Scientist: The target is TusB, a sulfurtransferase complex subunit from an Oceanospirillaceae bacterium. The site spans loops and neighbouring strands and helices, and the binder is an antibody Fv.

Target: MLHILQTHLSQADLARLLELAQEDDAIVLMDDGVYNQNQLTKPHCSIYVMQSHNEMRGLAAKQFTKPLDMAGLVQLTTNHTNSVSW

Starting design: VH: QVQLVQSGAEVKETGESLNISCKVSGNSDDAVIVSWVRQMPGNGLEWMGRIYLDDSLTNYRPSFQGHVTISADKSTSTAYLQWRSLKASDTAMYYCARRLVIRLNPLQPSNVLGIWGQGTMVTVSS VL: EIVMTQSPLTLPVTPGAPASISCRSSQSVLDVFGNSLLDWYLQKPGQSPQLLIYLASKRFSGVPDRFSGSGSGTDFTLKISRVEAEDVGVYYCMQRGRYRDFGQGTRLEIK

Here is the predicted structure of the unmutated complex.
């Protein structure tokens, strides 16, 4: 499952996401969704952050995240049949 | 070197409680996730559920939900499998297994049950 | 839950001969990169299970190259090109999804 976060979630919604996310899932943080990094720790699955969206907001990447560019995003979304936007 | 060391064999009677443990040792940058797997005598492997040691979030196979409790103590890096009232059908070998992350490239992790404990034999007499 | 069906359940093999084990899943499960979330395990007599193959076809570290996995969708195969005495044990396929669903196991025996 690919979980796409485009907004800064409430604490309750983020907790629900973390309960649903499985080890082989991925979370993509993009747009204002990059602000969710501050509430994420050793996560249940891989977390990807759109690098340019961090940079535009003056955010430093967290060590547990992987930077993603547009080519990487296309790769993730093209190869995946199960995605959820938040 | 990551290791999983389980508590020793148990011989119990029907109706007794039991708590068996799985201690995770060794360093890892990845979140520690422990699964419990049952193997009844002469039978195959059955995944029972898992726990995320950092926040104690658990996921159970539906057939085990309510029949056992999976818990953890983060400070000792130990996972537990617990019964309030044992049944004869709980007689089995119980393994713990830790999620191992295999990184195929910077973007492609894969999560496998790659590290296994030695097993805990539980025998329940009626 | 995903039902995993292995065949055969018992596989007697002459030493040095090839072996093939079939695994069928009730549904297909993929990772975010499109790889089949299907792993193979060996449990040798008296031992804990050990990983052989992950993502249907990738050998785990230290696994001899006589072991190979193939398949996609719902049909998967484990092959051993030349069976050795140390290969005796029970082979399990496992589907990774919401749960971890093992097949019934295939007991490989040397004749």

Colleague: All structures and binding effects here are computed predictions, not experimental findings. Numbering runs sequentially along each chain; binder residues are marked VH or VL, and the rest are the target's.

Scientist: I'm worried that VH Asp30 to Ser might wreck binding. Should I be?

Colleague: Yes, binding is predicted to worsen greatly. This CDR-H1 aspartate only grazes target Lys42, yet the serine variant has no reliable docking. Losing attraction to the lysine may contribute.

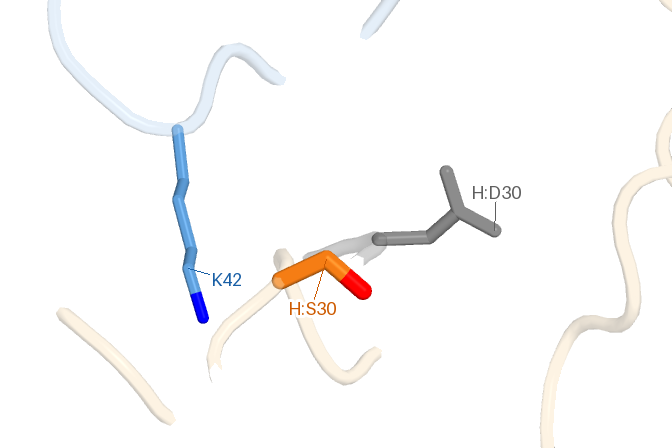
VH Asp30 to Ser, overlaid on the earlier pose, with the old side chain gray, the new one orange and target Lys42 blue. These views use one predicted model apiece and draw its polar contacts as dashes; the description keeps to bonds found in a majority of the models.

Scientist: Would VH Asp29 to Phe with VH Ile102 to Leu bind better or worse than the incumbent, our best so far?

Colleague: Far worse, in the prediction, with no dependable pose. In CDR-H1, VH Asp29 brushes Lys42, while VH Ile102 in CDR-H3 has no lasting contact. Lost charge could matter again, but the mutations cannot be separated.

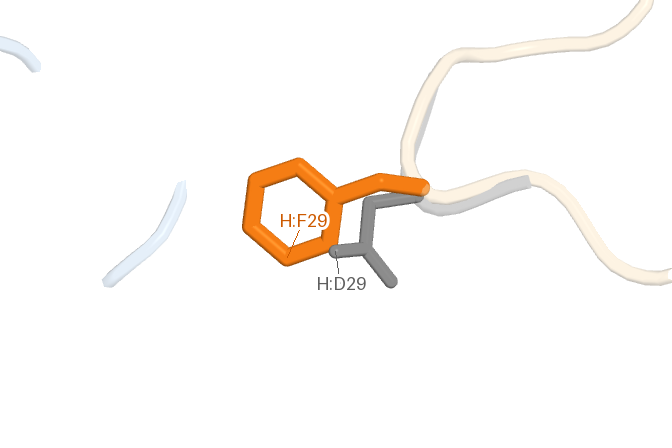
VH Asp29 to Phe, overlaid on the earlier pose, with no target residue near enough to draw.

Scientist: How would you characterise the impact of VH Ala31 to Tyr and VH Ser110 to Arg?

Colleague: The modelled bound state is strongly destabilised, its geometry uncertain. VH Ala31 rests against Lys42, so tyrosine might crowd that loop. VH Ser110 makes no steady contact, though arginine's bulk and charge could also interfere.

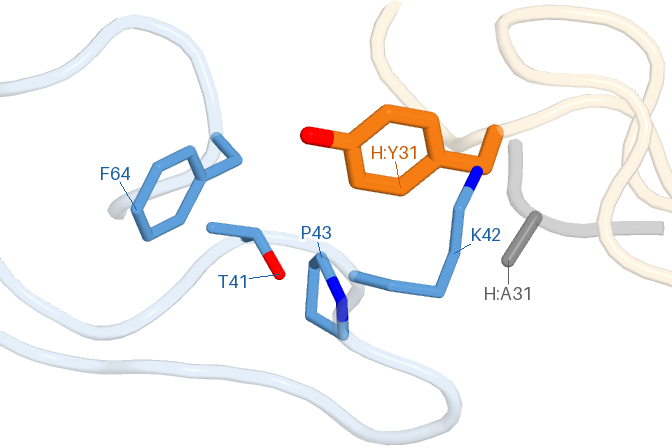
VH Ala31 to Tyr, with target Thr41, Lys42, Pro43 and Phe64.

Scientist: I only have budget for improvements. Does VL Leu37 to Thr qualify?

Colleague: It doesn't; predicted binding goes down, and the variant cannot be placed confidently. This CDR-L1 leucine lies against Asp24, and the shorter threonine probably covers it less well.

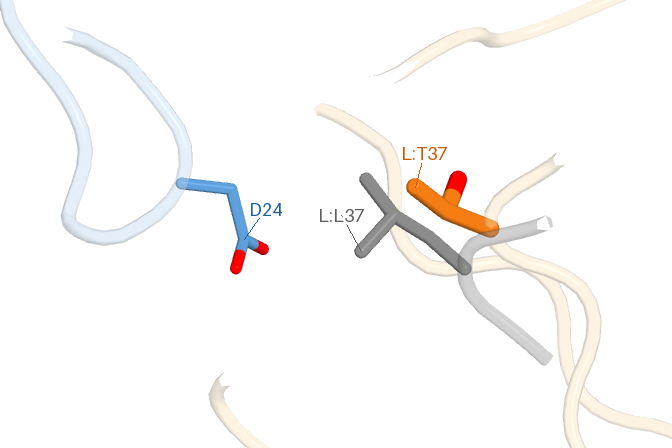
VL Leu37 to Thr, with target Asp24.

Scientist: Does VH Asn59 to Asp favour binding or disfavour it?

Colleague: It is predicted to disfavour it strongly, leaving no clear binding mode. The CDR-H2 asparagine sits at the edge of Glu19. Aspartate is almost the same size, so repulsion between acids is a plausible cause.

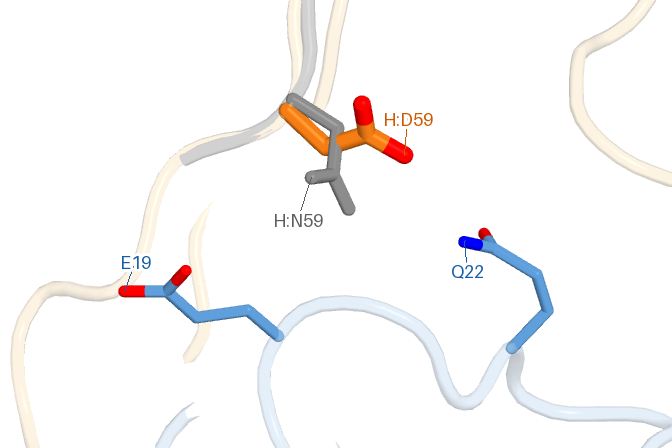
VH Asn59 to Asp, overlaid on the earlier pose, with target Glu19 and Gln22.

Scientist: Should I worry about VH Tyr52 to Arg with VL Arg100 to Asn?

Colleague: Yes, binding is expected to worsen, and no trustworthy pose emerges. VH Tyr52 in CDR-H2 leans on His44, while VL Arg100 in CDR-L3 forms salt bridges with Glu23 and Asp24. Neutral asparagine cannot replace those bridges, although either mutation could be responsible.

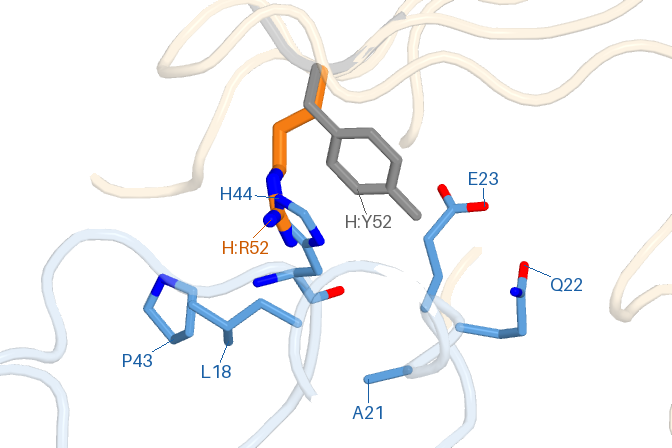
VH Tyr52 to Arg, overlaid on the earlier pose, with target residues including Gln22, Glu23 and His44.

Scientist: Would VH Ala31 to Asn with VH Ile33 to Phe bind better or worse than the incumbent?

Colleague: Far worse, by prediction, with the docking unresolved. The original CDR-H1 residues sit against Lys42 and Glu23, respectively. Both replacements are larger and may not fit.

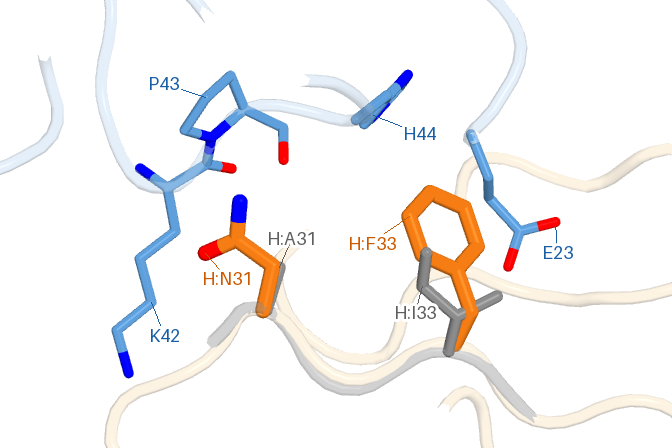
VH Ala31 to Asn and VH Ile33 to Phe, overlaid on the earlier pose, with target Glu23, Lys42, Pro43 and His44.

Scientist: What do VL Phe33 to Ser and VL Leu37 to Tyr do to the bound state?

Colleague: It is predicted to be destabilised, with no settled pose. Serine would give up the hydrophobic contact of VL Phe33 with Leu76. VL Leu37 may suit the space beside Asp24 better than threonine or tyrosine, but this round doesn't isolate that.

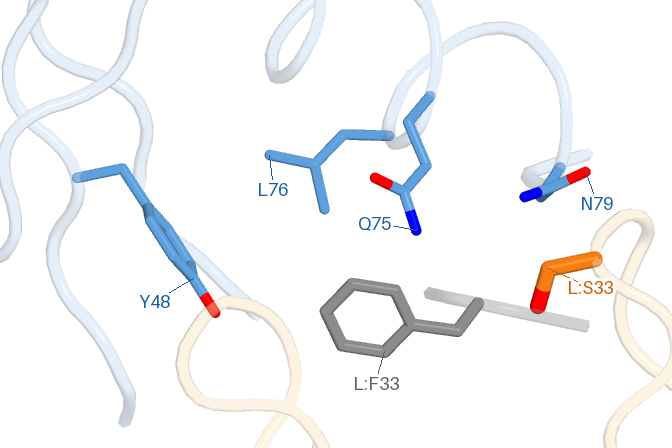
VL Phe33 to Ser, overlaid on the earlier pose, with target Tyr48, Gln75, Leu76 and Asn79.

Scientist: Does VH Leu107 to Met earn a place in my budget?

Colleague: It does; predicted binding goes up, making this the incumbent. The CDR-H3 residue keeps its backbone hydrogen bond and packing with Tyr48 and now reaches Lys66, probably because methionine is longer and more flexible. Elsewhere, VH Asp54 gains a salt bridge with Lys42, while VL Arg100 loses its bridge with Asp24.

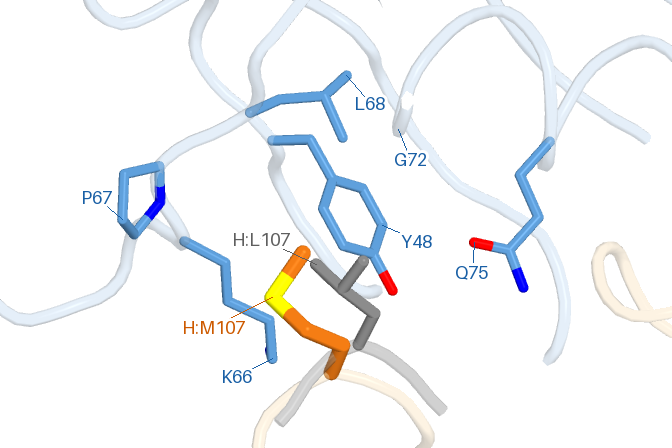
VH Leu107 to Met, with target residues including Tyr48, Lys66, Pro67 and Leu68.

Scientist: Does VH Tyr52 to Ile with VL Arg98 to Lys favour binding or disfavour it?

Colleague: It strongly favours predicted binding, and both mutations carry forward. Isoleucine still rests on His44. In CDR-L3, the arginine's packing and backbone hydrogen bond with Gln22 dwindle to a glancing touch from lysine.

Elsewhere, VH Ser28 gains a backbone hydrogen bond to Lys42, and VH Arg50 and VH Asn59 gain hydrogen bonds to Gln22. Lost are VH Arg50's packing against Glu23, VH Asp54's bridge with Lys42 and VH Asp55's hydrogen bond to His44. The loops may settle more comfortably, but these exchanges don't clearly explain so large a gain, and neither mutation earns sole credit.

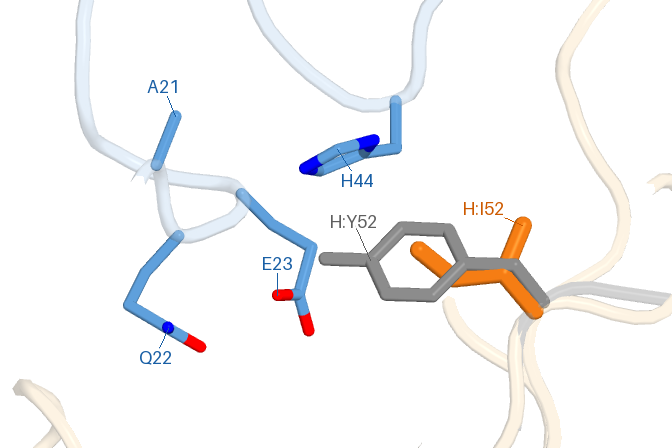
VH Tyr52 to Ile, with target Ala21, Gln22, Glu23 and His44.

Scientist: On this new incumbent, should I worry about VH Asp30 to Ser?

Colleague: Yes, predicted binding again falls sharply, with no reliable pose. The aspartate still only skims Lys42. So faint a contact hardly explains the result, which may reflect longer-range attraction or loop shape.

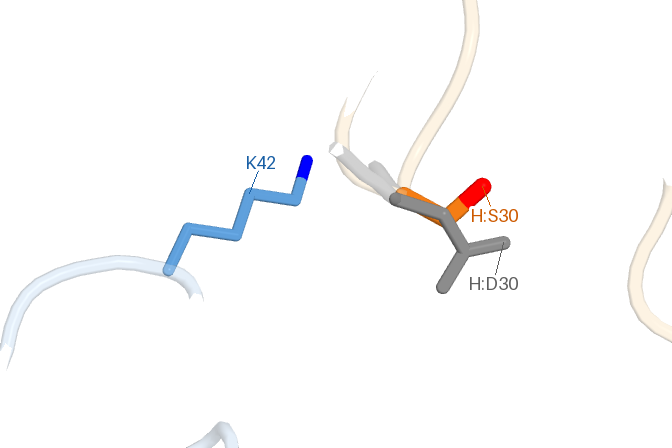
VH Asp30 to Ser, with target Lys42.

Scientist: Would VH Asp29 to Phe with VH Met107 to Leu bind better or worse?

Colleague: Far worse than the incumbent, as computed. Phenylalanine grazes Lys42 as aspartate does. Leucine keeps the backbone bond to Tyr48 but loses packing with Tyr48 and Lys66. VH Asn111 loses packing with Asp24, and VL Val32 with Leu76, while VH Arg50 gains it with Glu23, and VL Phe33 with Tyr48. Methionine's earlier advantage suggests the reversal contributes.

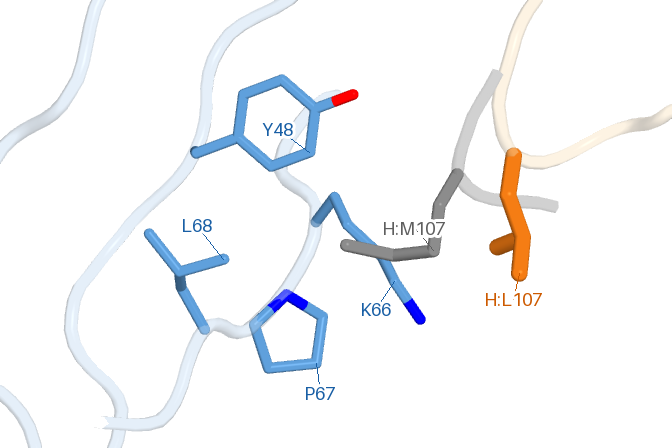
VH Met107 to Leu, with target Tyr48, Lys66, Pro67 and Leu68.

Scientist: How would you characterise VH Pro109 to Glu with VL Arg100 to Lys?

Colleague: The modelled bound state is stabilised, and this becomes the incumbent. In CDR-H3, glutamate retains proline's packing against Lys66, adding a salt bridge to it and a hydrogen bond to Ser46. VL Lys100 preserves the bridge to Glu23. VL Val32 also gains packing with Leu2, and VL Arg96 with Asp24. The new charge pair is an appealing explanation, but neither mutation is seen alone.

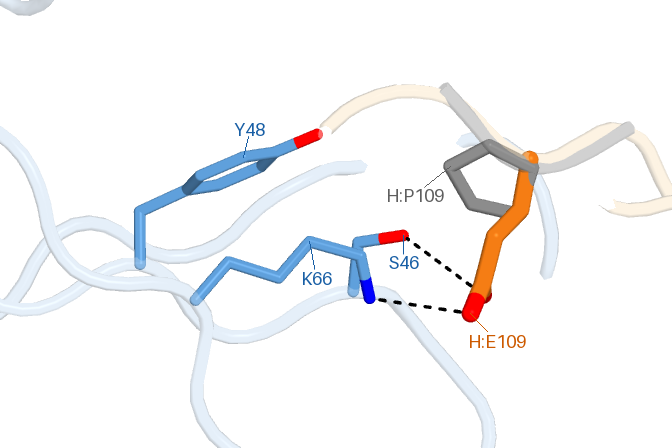
VH Pro109 to Glu, with target Ser46, Tyr48 and Lys66.

Scientist: Does VL Leu30 to Ile qualify as an improvement worth paying for?

Colleague: It doesn't; predicted binding is about flat, so leucine stays. This CDR-L1 position trades packing against His80 for a light touch on Asn79, suggesting that the His80 contact isn't decisive.

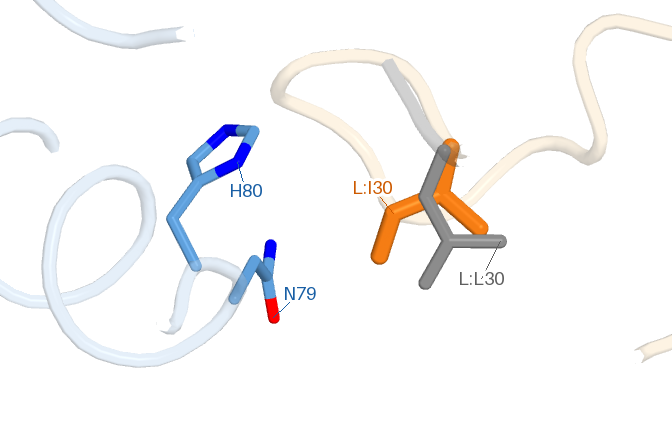
VL Leu30 to Ile, with target Asn79 and His80.

Scientist: Does VH Ser28 to Asn with VH Arg99 to Ser favour binding or disfavour it?

Colleague: It disfavours it, in the prediction. VH Asn28 loses the backbone hydrogen bond to Lys42 and scarcely meets it. In CDR-H3, VH Arg99 hydrogen-bonds to the His44 backbone, whereas serine has no steady contact, probably being too short. VH Asn111's hydrogen bond to Asp24 also goes, as does packing of VL Leu30 with His80 and VL Arg96 with Asp24. Either mutation could contribute.

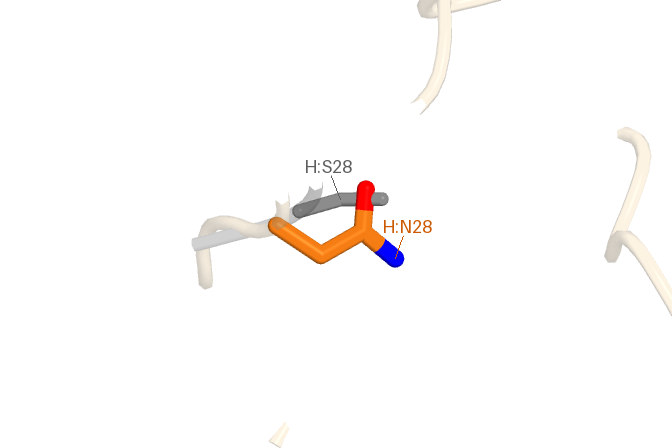
VH Ser28 to Asn, with no target residue near enough to draw.

Scientist: Which design is best overall?

Colleague: The one carrying VH Ile52, Met107 and Glu109 with VL Lys98 and Lys100. It is predicted to bind far better than the start, with a confidently modelled interface.

Final design: VH: QVQLVQSGAEVKETGESLNISCKVSGNSDDAVIVSWVRQMPGNGLEWMGRIILDDSLTNYRPSFQGHVTISADKSTSTAYLQWRSLKASDTAMYYCARRLVIRLNPMQESNVLGIWGQGTMVTVSS VL: EIVMTQSPLTLPVTPGAPASISCRSSQSVLDVFGNSLLDWYLQKPGQSPQLLIYLASKRFSGVPDRFSGSGSGTDFTLKISRVEAEDVGVYYCMQRGKYKDFGQGTRLEIK

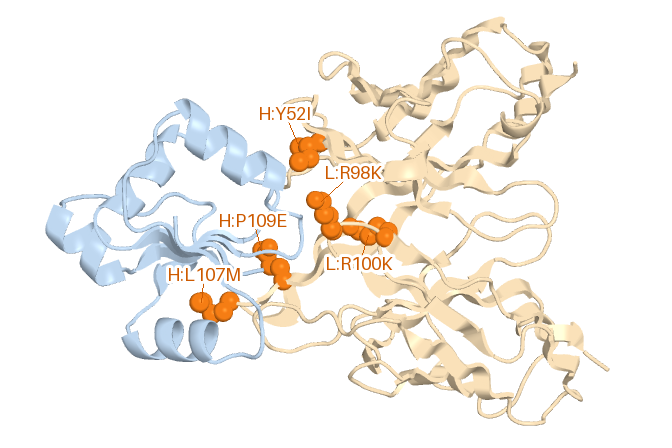
The final complex, target pale blue and binder pale orange, with side chains that differ from the start as orange spheres.

Scientist: So what does this target want from a binder?

Colleague: The predictions favour complementary charges: VH Arg50 and VL Lys100 against Glu23, VL Arg96 against Asp24, and VH Glu109 against Lys66. They favour flexible, hydrophobic VH Met107 across Tyr48 and Lys66, with nonpolar packing from VH Ile52 on His44, VL Val32 and Phe33 around Leu76, and VL Leu37 beside Asp24. Hydrogen bonds from VH Ser28, Asn59, Arg99 and Asn111 support the interface.

They disfavour an acid at VH position 59, serine replacing VH Asp30, and threonine replacing VL Leu37. Less certainly, since the evidence comes from paired mutations, they argue against enlarging VH Ala31 or Ile33, putting phenylalanine at VH position 29, shortening VH Arg99 or VL Phe33, or removing the positive charge at VL position 100.